Biochemist: Which surface of the target does the binder cover? The target is a response regulator receiver from Niastella, possibly one domain of a larger protein, and the binder is a 74-residue minibinder.

Target: MVEVKSDEHTKYPKIILHIDDDQDDRYLVRKVIDNIDPSIVLREAQDGKKAIDFLNQARLFGDLPCLIILDLNMPVMDGYDTYKGISKDEVFSSIPIVIFTTSRDENELKYWEDKNIEIVSKPASFEEFTMSVKRILGYFSPVKNK

Starting binder: MSPRLKAVKKLAEKVVDYYVKLYREGKIKSEEELLEEVLKVGRDYAEKRGPPAPKFGVGFTLFLYEALDRRLAQ

Co-folded model of the target and the binder:
Amino acid sequence: MVEVKSDEHTKYPKIILHIDDDQDDRYLVRKVIDNIDPSIVLREAQDGKKAIDFLNQARLFGDLPCLIILDLNMPVMDGYDTYKGISKDEVFSSIPIVIFTTSRDENELKYWEDKNIEIVSKPASFEEFTMSVKRILGYFSPVKNK
Amino acid sequence: MSPRLKAVKKLAEKVVDYYVKLYREGKIKSEEELLEEVLKVGRDYAEKRGPPAPKFGVGFTLFLYEALDRRLAQ
Repeated sequence: MVEVKSDEHTKYPKIILHIDDDQDDRYLVRKVIDNIDPSIVLREAQDGKKAIDFLNQARLFGDLPCLIILDLNMPVMDGYDTYKGISKDEVFSSIPIVIFTTSRDENELKYWEDKNIEIVSKPASFEEFTMSVKRILGYFSPVKNK
Repeated sequence: MSPRLKAVKKLAEKVVDYYVKLYREGKIKSEEELLEEVLKVGRDYAEKRGPPAPKFGVGFTLFLYEALDRRLAQ
């Protein structure tokens, strides 16, 4: 029996947490991520409170996400409050956050830019949406062509 | 998936059925032309016909691709 060592050289799957209250936006992001890289483990939270619960559990099991995609307009606990909850935690604050939202308000853009957090407006075309998701994912490479 | 997005999916399926029928009748000459015609409808929906929230235009075109893949695989 040939023992295949390729499994030992395979990186652990990348885990991404998507926080968005809109079931359609969660569906579309999942479909697009699956098309881009089906090896990504996408976890979803419908509000900031559930997101924090997920992160607390992920810390215990050692499977923290490597990226958080955060929507701003959520009931219960909005994206601003969610960011604050994440950023004040010593462990969670090291996780990259990208804002993916429908807003194009200049005050919101400046707020996130001042924090050096990327904010991406959800585009209306499928092609632009796919390219935005690819950019958000970084495609796990800093030299990724758009 | 919301009822509105489900309705968008059904509309996309009807559009694809129409264009696939034209292709099978020889009125559209190639798969490339078929895709081009279907995607023109997708862009028009996203820009003009569809509801204003971005998810509906994105969803419509996604569903066009999925429906087209299914029909051409048969």

Structural biologist: It covers a helical stretch with acidic D22 and D24, nonpolar Y27 and L28, and basic K31, plus a neighboring patch around A124, F126 and F129. The binder meets these with its N-terminus and third helix. Every structure and outcome here is computed, and none is measured.

Biochemist: What does A to F at position 46 of the binder do?

Structural biologist: It is expected to hurt. In the second helix, A46 grazes the target's A124, whereas F46 finds no lasting partner, although binder V58 gains contact with target S125. The ring may be awkward to accommodate. The starting design remains our baseline.

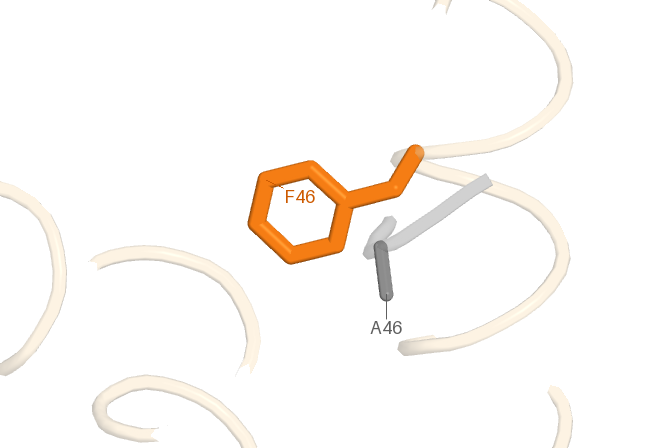
A to F at position 46, old binder overlaid on the new pose, with the old side chain gray, the new one orange and no target residue (blue elsewhere) near enough to draw. These views use one predicted model apiece and draw its polar contacts as dashes; the description keeps to bonds found in a majority of the models.

Biochemist: And R to K at position 49?

Structural biologist: The modelled interface improves, and K49 joins the baseline. Both side chains are positive, and neither steadily touches the target from this spot in the second helix, so the contacts leave the gain unexplained.

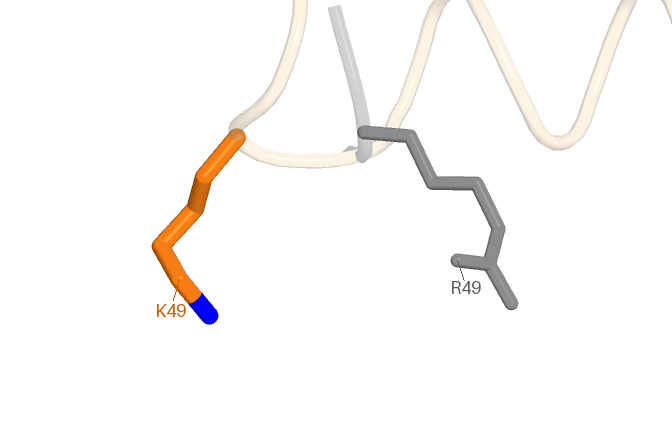
R to K at position 49, with no target residue within drawing range.

Biochemist: How does S to D at position 2 fare?

Structural biologist: It is predicted to weaken binding sharply. S2, in the N-terminal loop, hydrogen-bonds to the target's D24 through both backbone and side chain. With aspartate, the binder cannot be reliably placed. Serine's hydroxyl can donate a hydrogen bond to a carboxylate, while aspartate normally cannot and may also repel it.

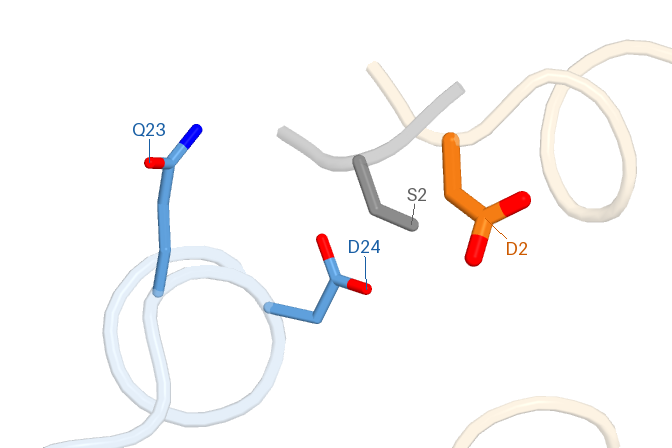
S to D at position 2, beside target Q23 and D24.

Biochemist: What about E to R at position 66?

Structural biologist: The variant badly underperforms in silico. E66, on the third helix, forms a salt bridge with the target's K31, and with arginine no dependable complex emerges. Removing that pairing is the likely cost, perhaps compounded by facing positive charges.

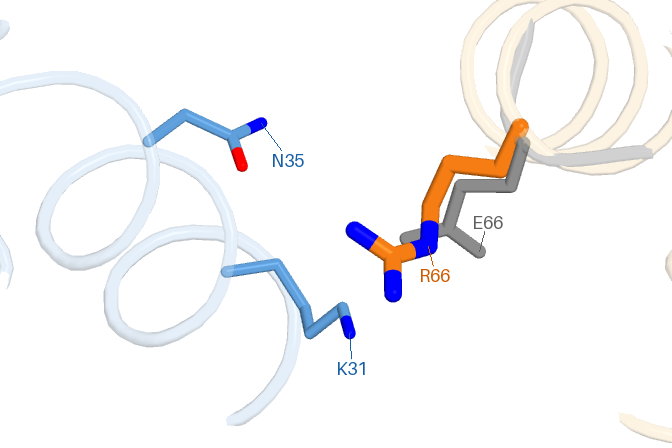
E to R at position 66, overlaid on the earlier pose near target K31 and N35.

Biochemist: Suppose we take L to A at position 62.

Structural biologist: The modelled interface deteriorates severely. L62 extends from the third helix against the target's F126 and K31, whose long stem offers nonpolar surface. The alanine variant has no trustworthy placement, probably because a methyl group cannot fill that space.

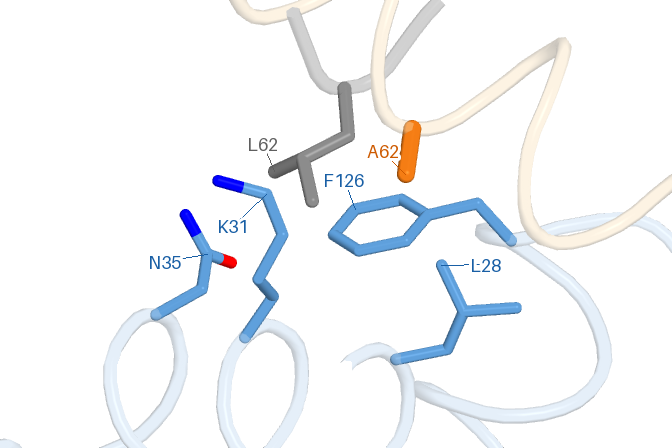
L to A at position 62, among target L28, K31, N35 and F126.

Biochemist: What happens with L to H at position 5?

Structural biologist: That is expected to hurt a great deal. L5, in the first helix, rests against the target's D24, and histidine leaves the docking uncertain. Although D24 is charged, leucine may supply a close nonpolar fit that a flat, polar ring cannot.

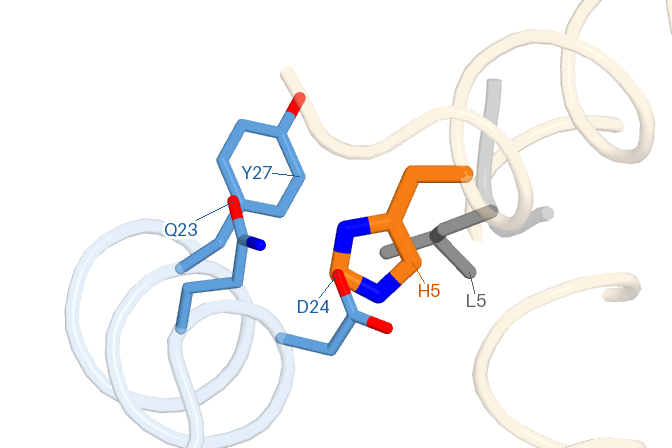
L to H at position 5, overlaid on the earlier pose near target Q23, D24 and Y27.

Biochemist: And S to L at position 2?

Structural biologist: It falls far short of the baseline in silico, with no credible binding arrangement. Like aspartate, leucine lacks serine's hydroxyl for the target's D24. Since it is uncharged, repulsion alone cannot explain this position.

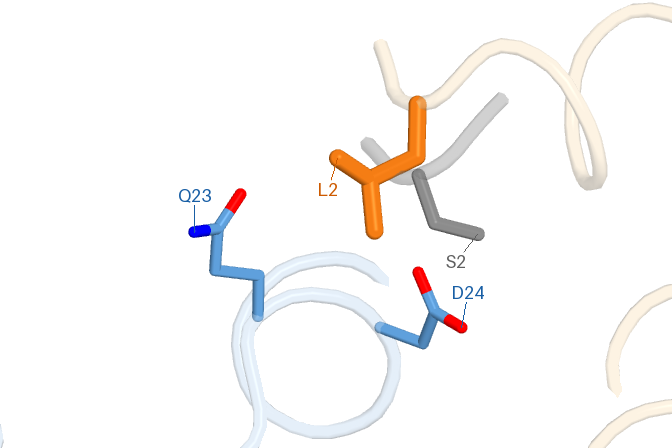
S to L at position 2, next to target Q23 and D24.

Biochemist: What comes of L to Y at position 62?

Structural biologist: Predicted binding is about unchanged, so the baseline keeps leucine. Tyrosine still lies against the target's K31 and F126, although binder E66 loses its salt bridge to K31. Alongside alanine, this suggests that position 62 needs bulk but allows some freedom of shape.

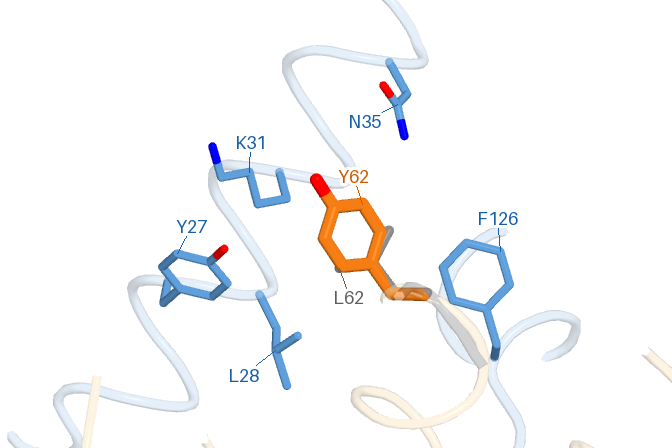
L to Y at position 62, with target Y27, L28, K31, N35 and F126.

Biochemist: How about E to W at position 66?

Structural biologist: Binding is predicted to weaken greatly, and the binder's position becomes unclear. Like arginine, tryptophan cannot form a salt bridge with the target's K31. Yet the previous round lost that bridge without a net penalty, so accommodating a large side chain here may also be a problem.

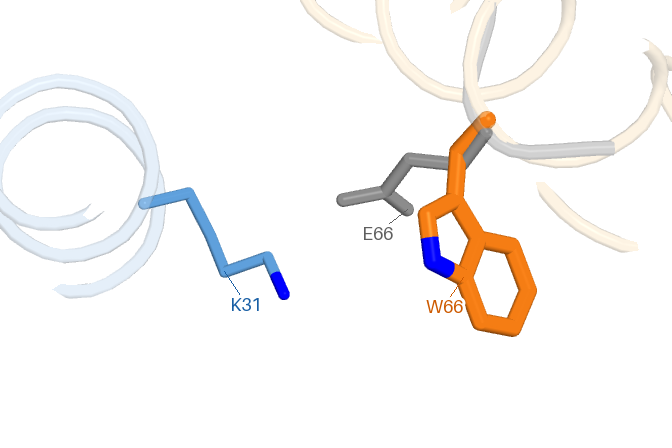
E to W at position 66, overlaid on the earlier pose by target K31.

Biochemist: What does K to E at position 14 bring?

Structural biologist: This substitution outperforms the baseline in silico and is carried forward with K49. Neither residue at this first-helix position holds a contact with the target. The reversal might improve charge balance within the binder, but that is conjecture.

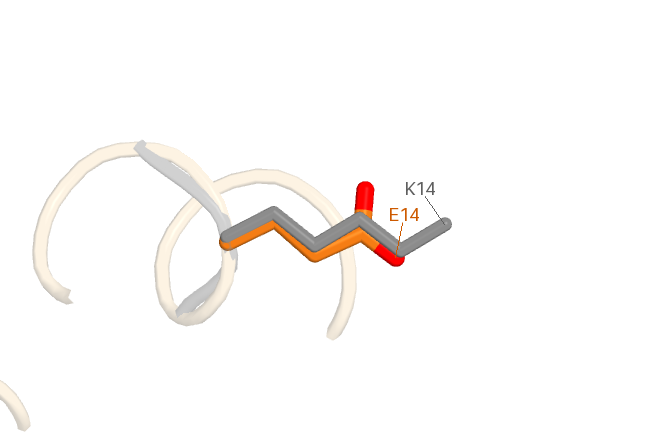
K to E at position 14, with no target residue close enough to show.

Biochemist: With E14 present, what does E to R at position 66 do?

Structural biologist: Again it is expected to hurt severely. The acidic partner for the target's K31 is gone and no convincing complex forms, so E14 evidently does not compensate.

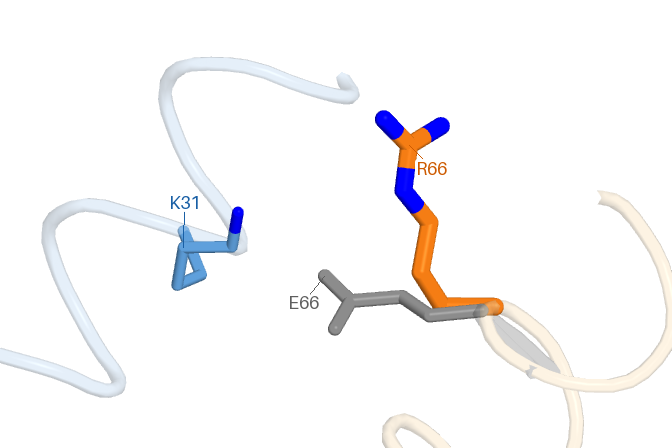
E to R at position 66 in the E14 background, overlaid on the earlier pose beside target K31.

Biochemist: And V to I at position 58?

Structural biologist: The modelled interface deteriorates drastically. V58, on the third helix, nestles among the target's L28, A124, S125, F126 and F129. Isoleucine adds just one carbon, yet no reliable fit is found. I infer a snug pocket with little spare room.

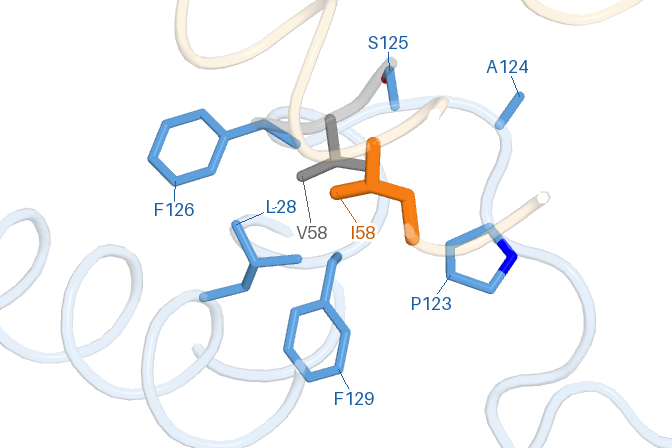
V to I at position 58, surrounded by target L28, P123, A124, S125, F126 and F129.

Biochemist: What about Y to R at position 65?

Structural biologist: It underperforms in silico by a wide margin. Y65, further along that helix, leans on the target's F126, and with arginine the complex is poorly defined. A flexible, charged chain probably replaces the aromatic contact badly, even with the target's acidic E127 nearby.

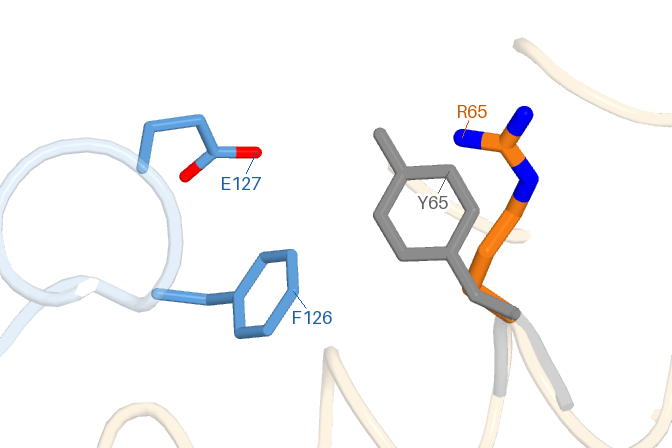
Y to R at position 65, overlaid on the earlier pose near target F126 and E127.

Biochemist: How does L to Q at position 5 turn out?

Structural biologist: Much weaker binding is predicted, with no settled placement. Glutamine could in principle hydrogen-bond to the target's D24, but like histidine it fails to stand in for leucine. Both results suggest that nonpolar packing matters here.

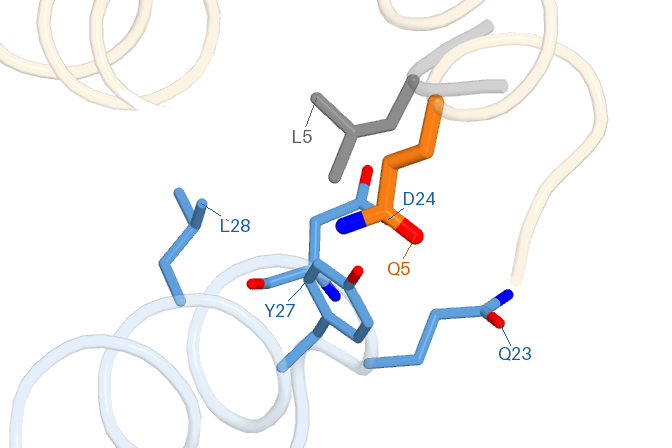
L to Q at position 5, overlaid on the earlier pose by target Q23, D24, Y27 and L28.

Biochemist: And M to G at position 1?

Structural biologist: This is expected to hurt considerably. M1 lies against the target's Y27 and makes a backbone hydrogen bond to Q23, whereas glycine merely brushes Q23 and D24. The methionine side chain probably anchors the terminus and holds its backbone in place.

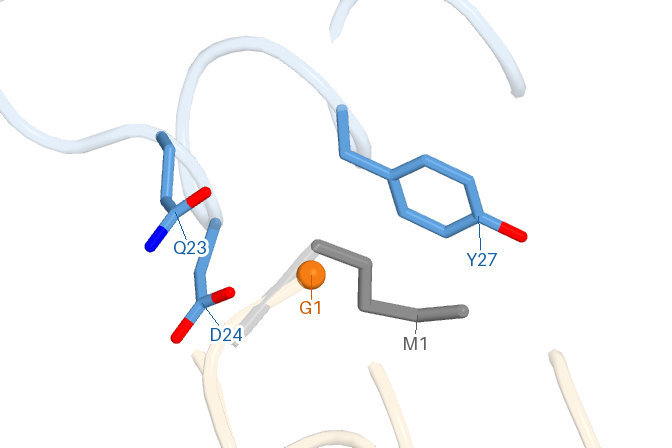
M to G at position 1, near target Q23, D24 and Y27.

Biochemist: What follows from S to K at position 2?

Structural biologist: The modelled interface deteriorates steeply, leaving the binder's location in doubt, even though lysine's charge complements the target's D24. Acidic, nonpolar and basic replacements all do poorly, which points to serine's small size and hydrogen-bond geometry.

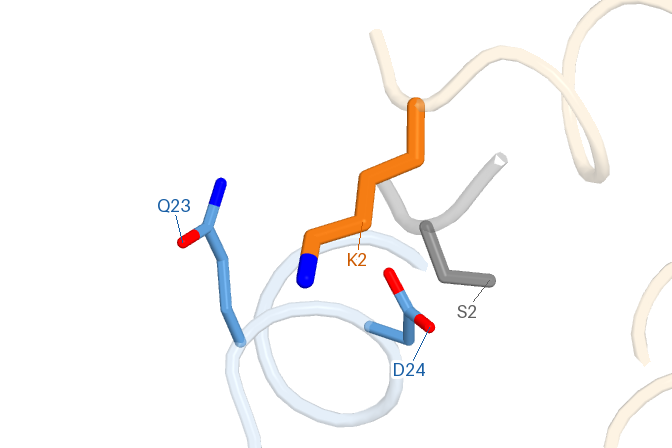
S to K at position 2, alongside target Q23 and D24.

Biochemist: What about P to K at position 52?

Structural biologist: It is predicted to strengthen binding, and K52 enters the baseline. Neither residue steadily contacts the target from this loop, but nearby binder P54 now reaches the target's T102. Releasing proline's backbone constraint may let the start of the third helix settle differently.

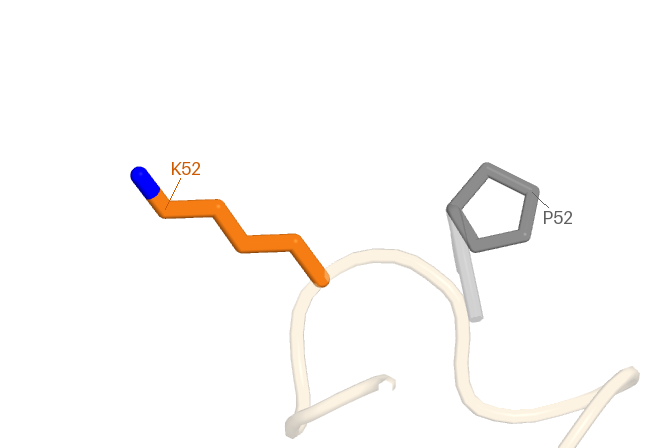
P to K at position 52, old binder overlaid on the new pose, with no target residue near enough to draw.

Biochemist: Which design is best overall?

Structural biologist: The one combining E14, K49 and K52. It far outperforms the start in silico and its interface is confidently modelled, although none of these residues steadily touches the target.

Final binder: MSPRLKAVKKLAEEVVDYYVKLYREGKIKSEEELLEEVLKVGRDYAEKKGPKAPKFGVGFTLFLYEALDRRLAQ

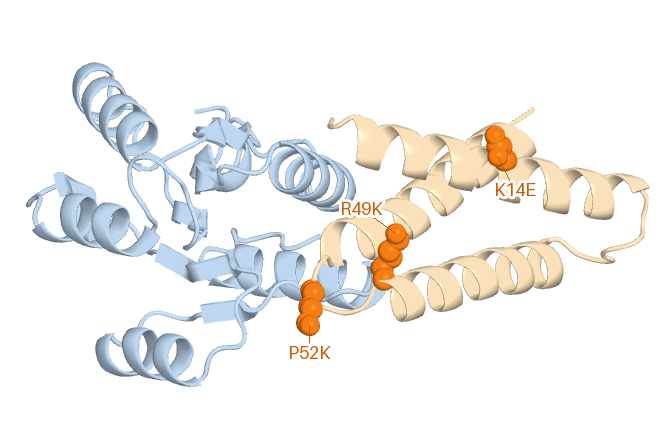
The final complex, with the target pale blue, the binder pale orange and the substituted side chains as orange spheres.

Biochemist: So what does this target want from a binder?

Structural biologist: At the N-terminus, the predictions favor methionine at position 1 against the target's Y27, with serine at 2 and leucine at 5 against D24. On the third helix they favor valine at 58 in the nonpolar pocket, leucine or tyrosine at 62 between K31 and F126, an aromatic ring at 65 on F126, and glutamate at 66 facing K31.

Other binder contacts persist but are untested: K55 forms salt bridges with the target's D22 and D24, P54 meets T102 and A124, T61 touches F126, and F63 meets Y27.

The predictions argue against stripping side-chain bulk from 1 or 62, enlarging 2, 46 or 58, making 5 polar, or putting arginine at 65 or arginine or tryptophan at 66. They favor preserving these contacts and seeking gains at positions outside the direct interface.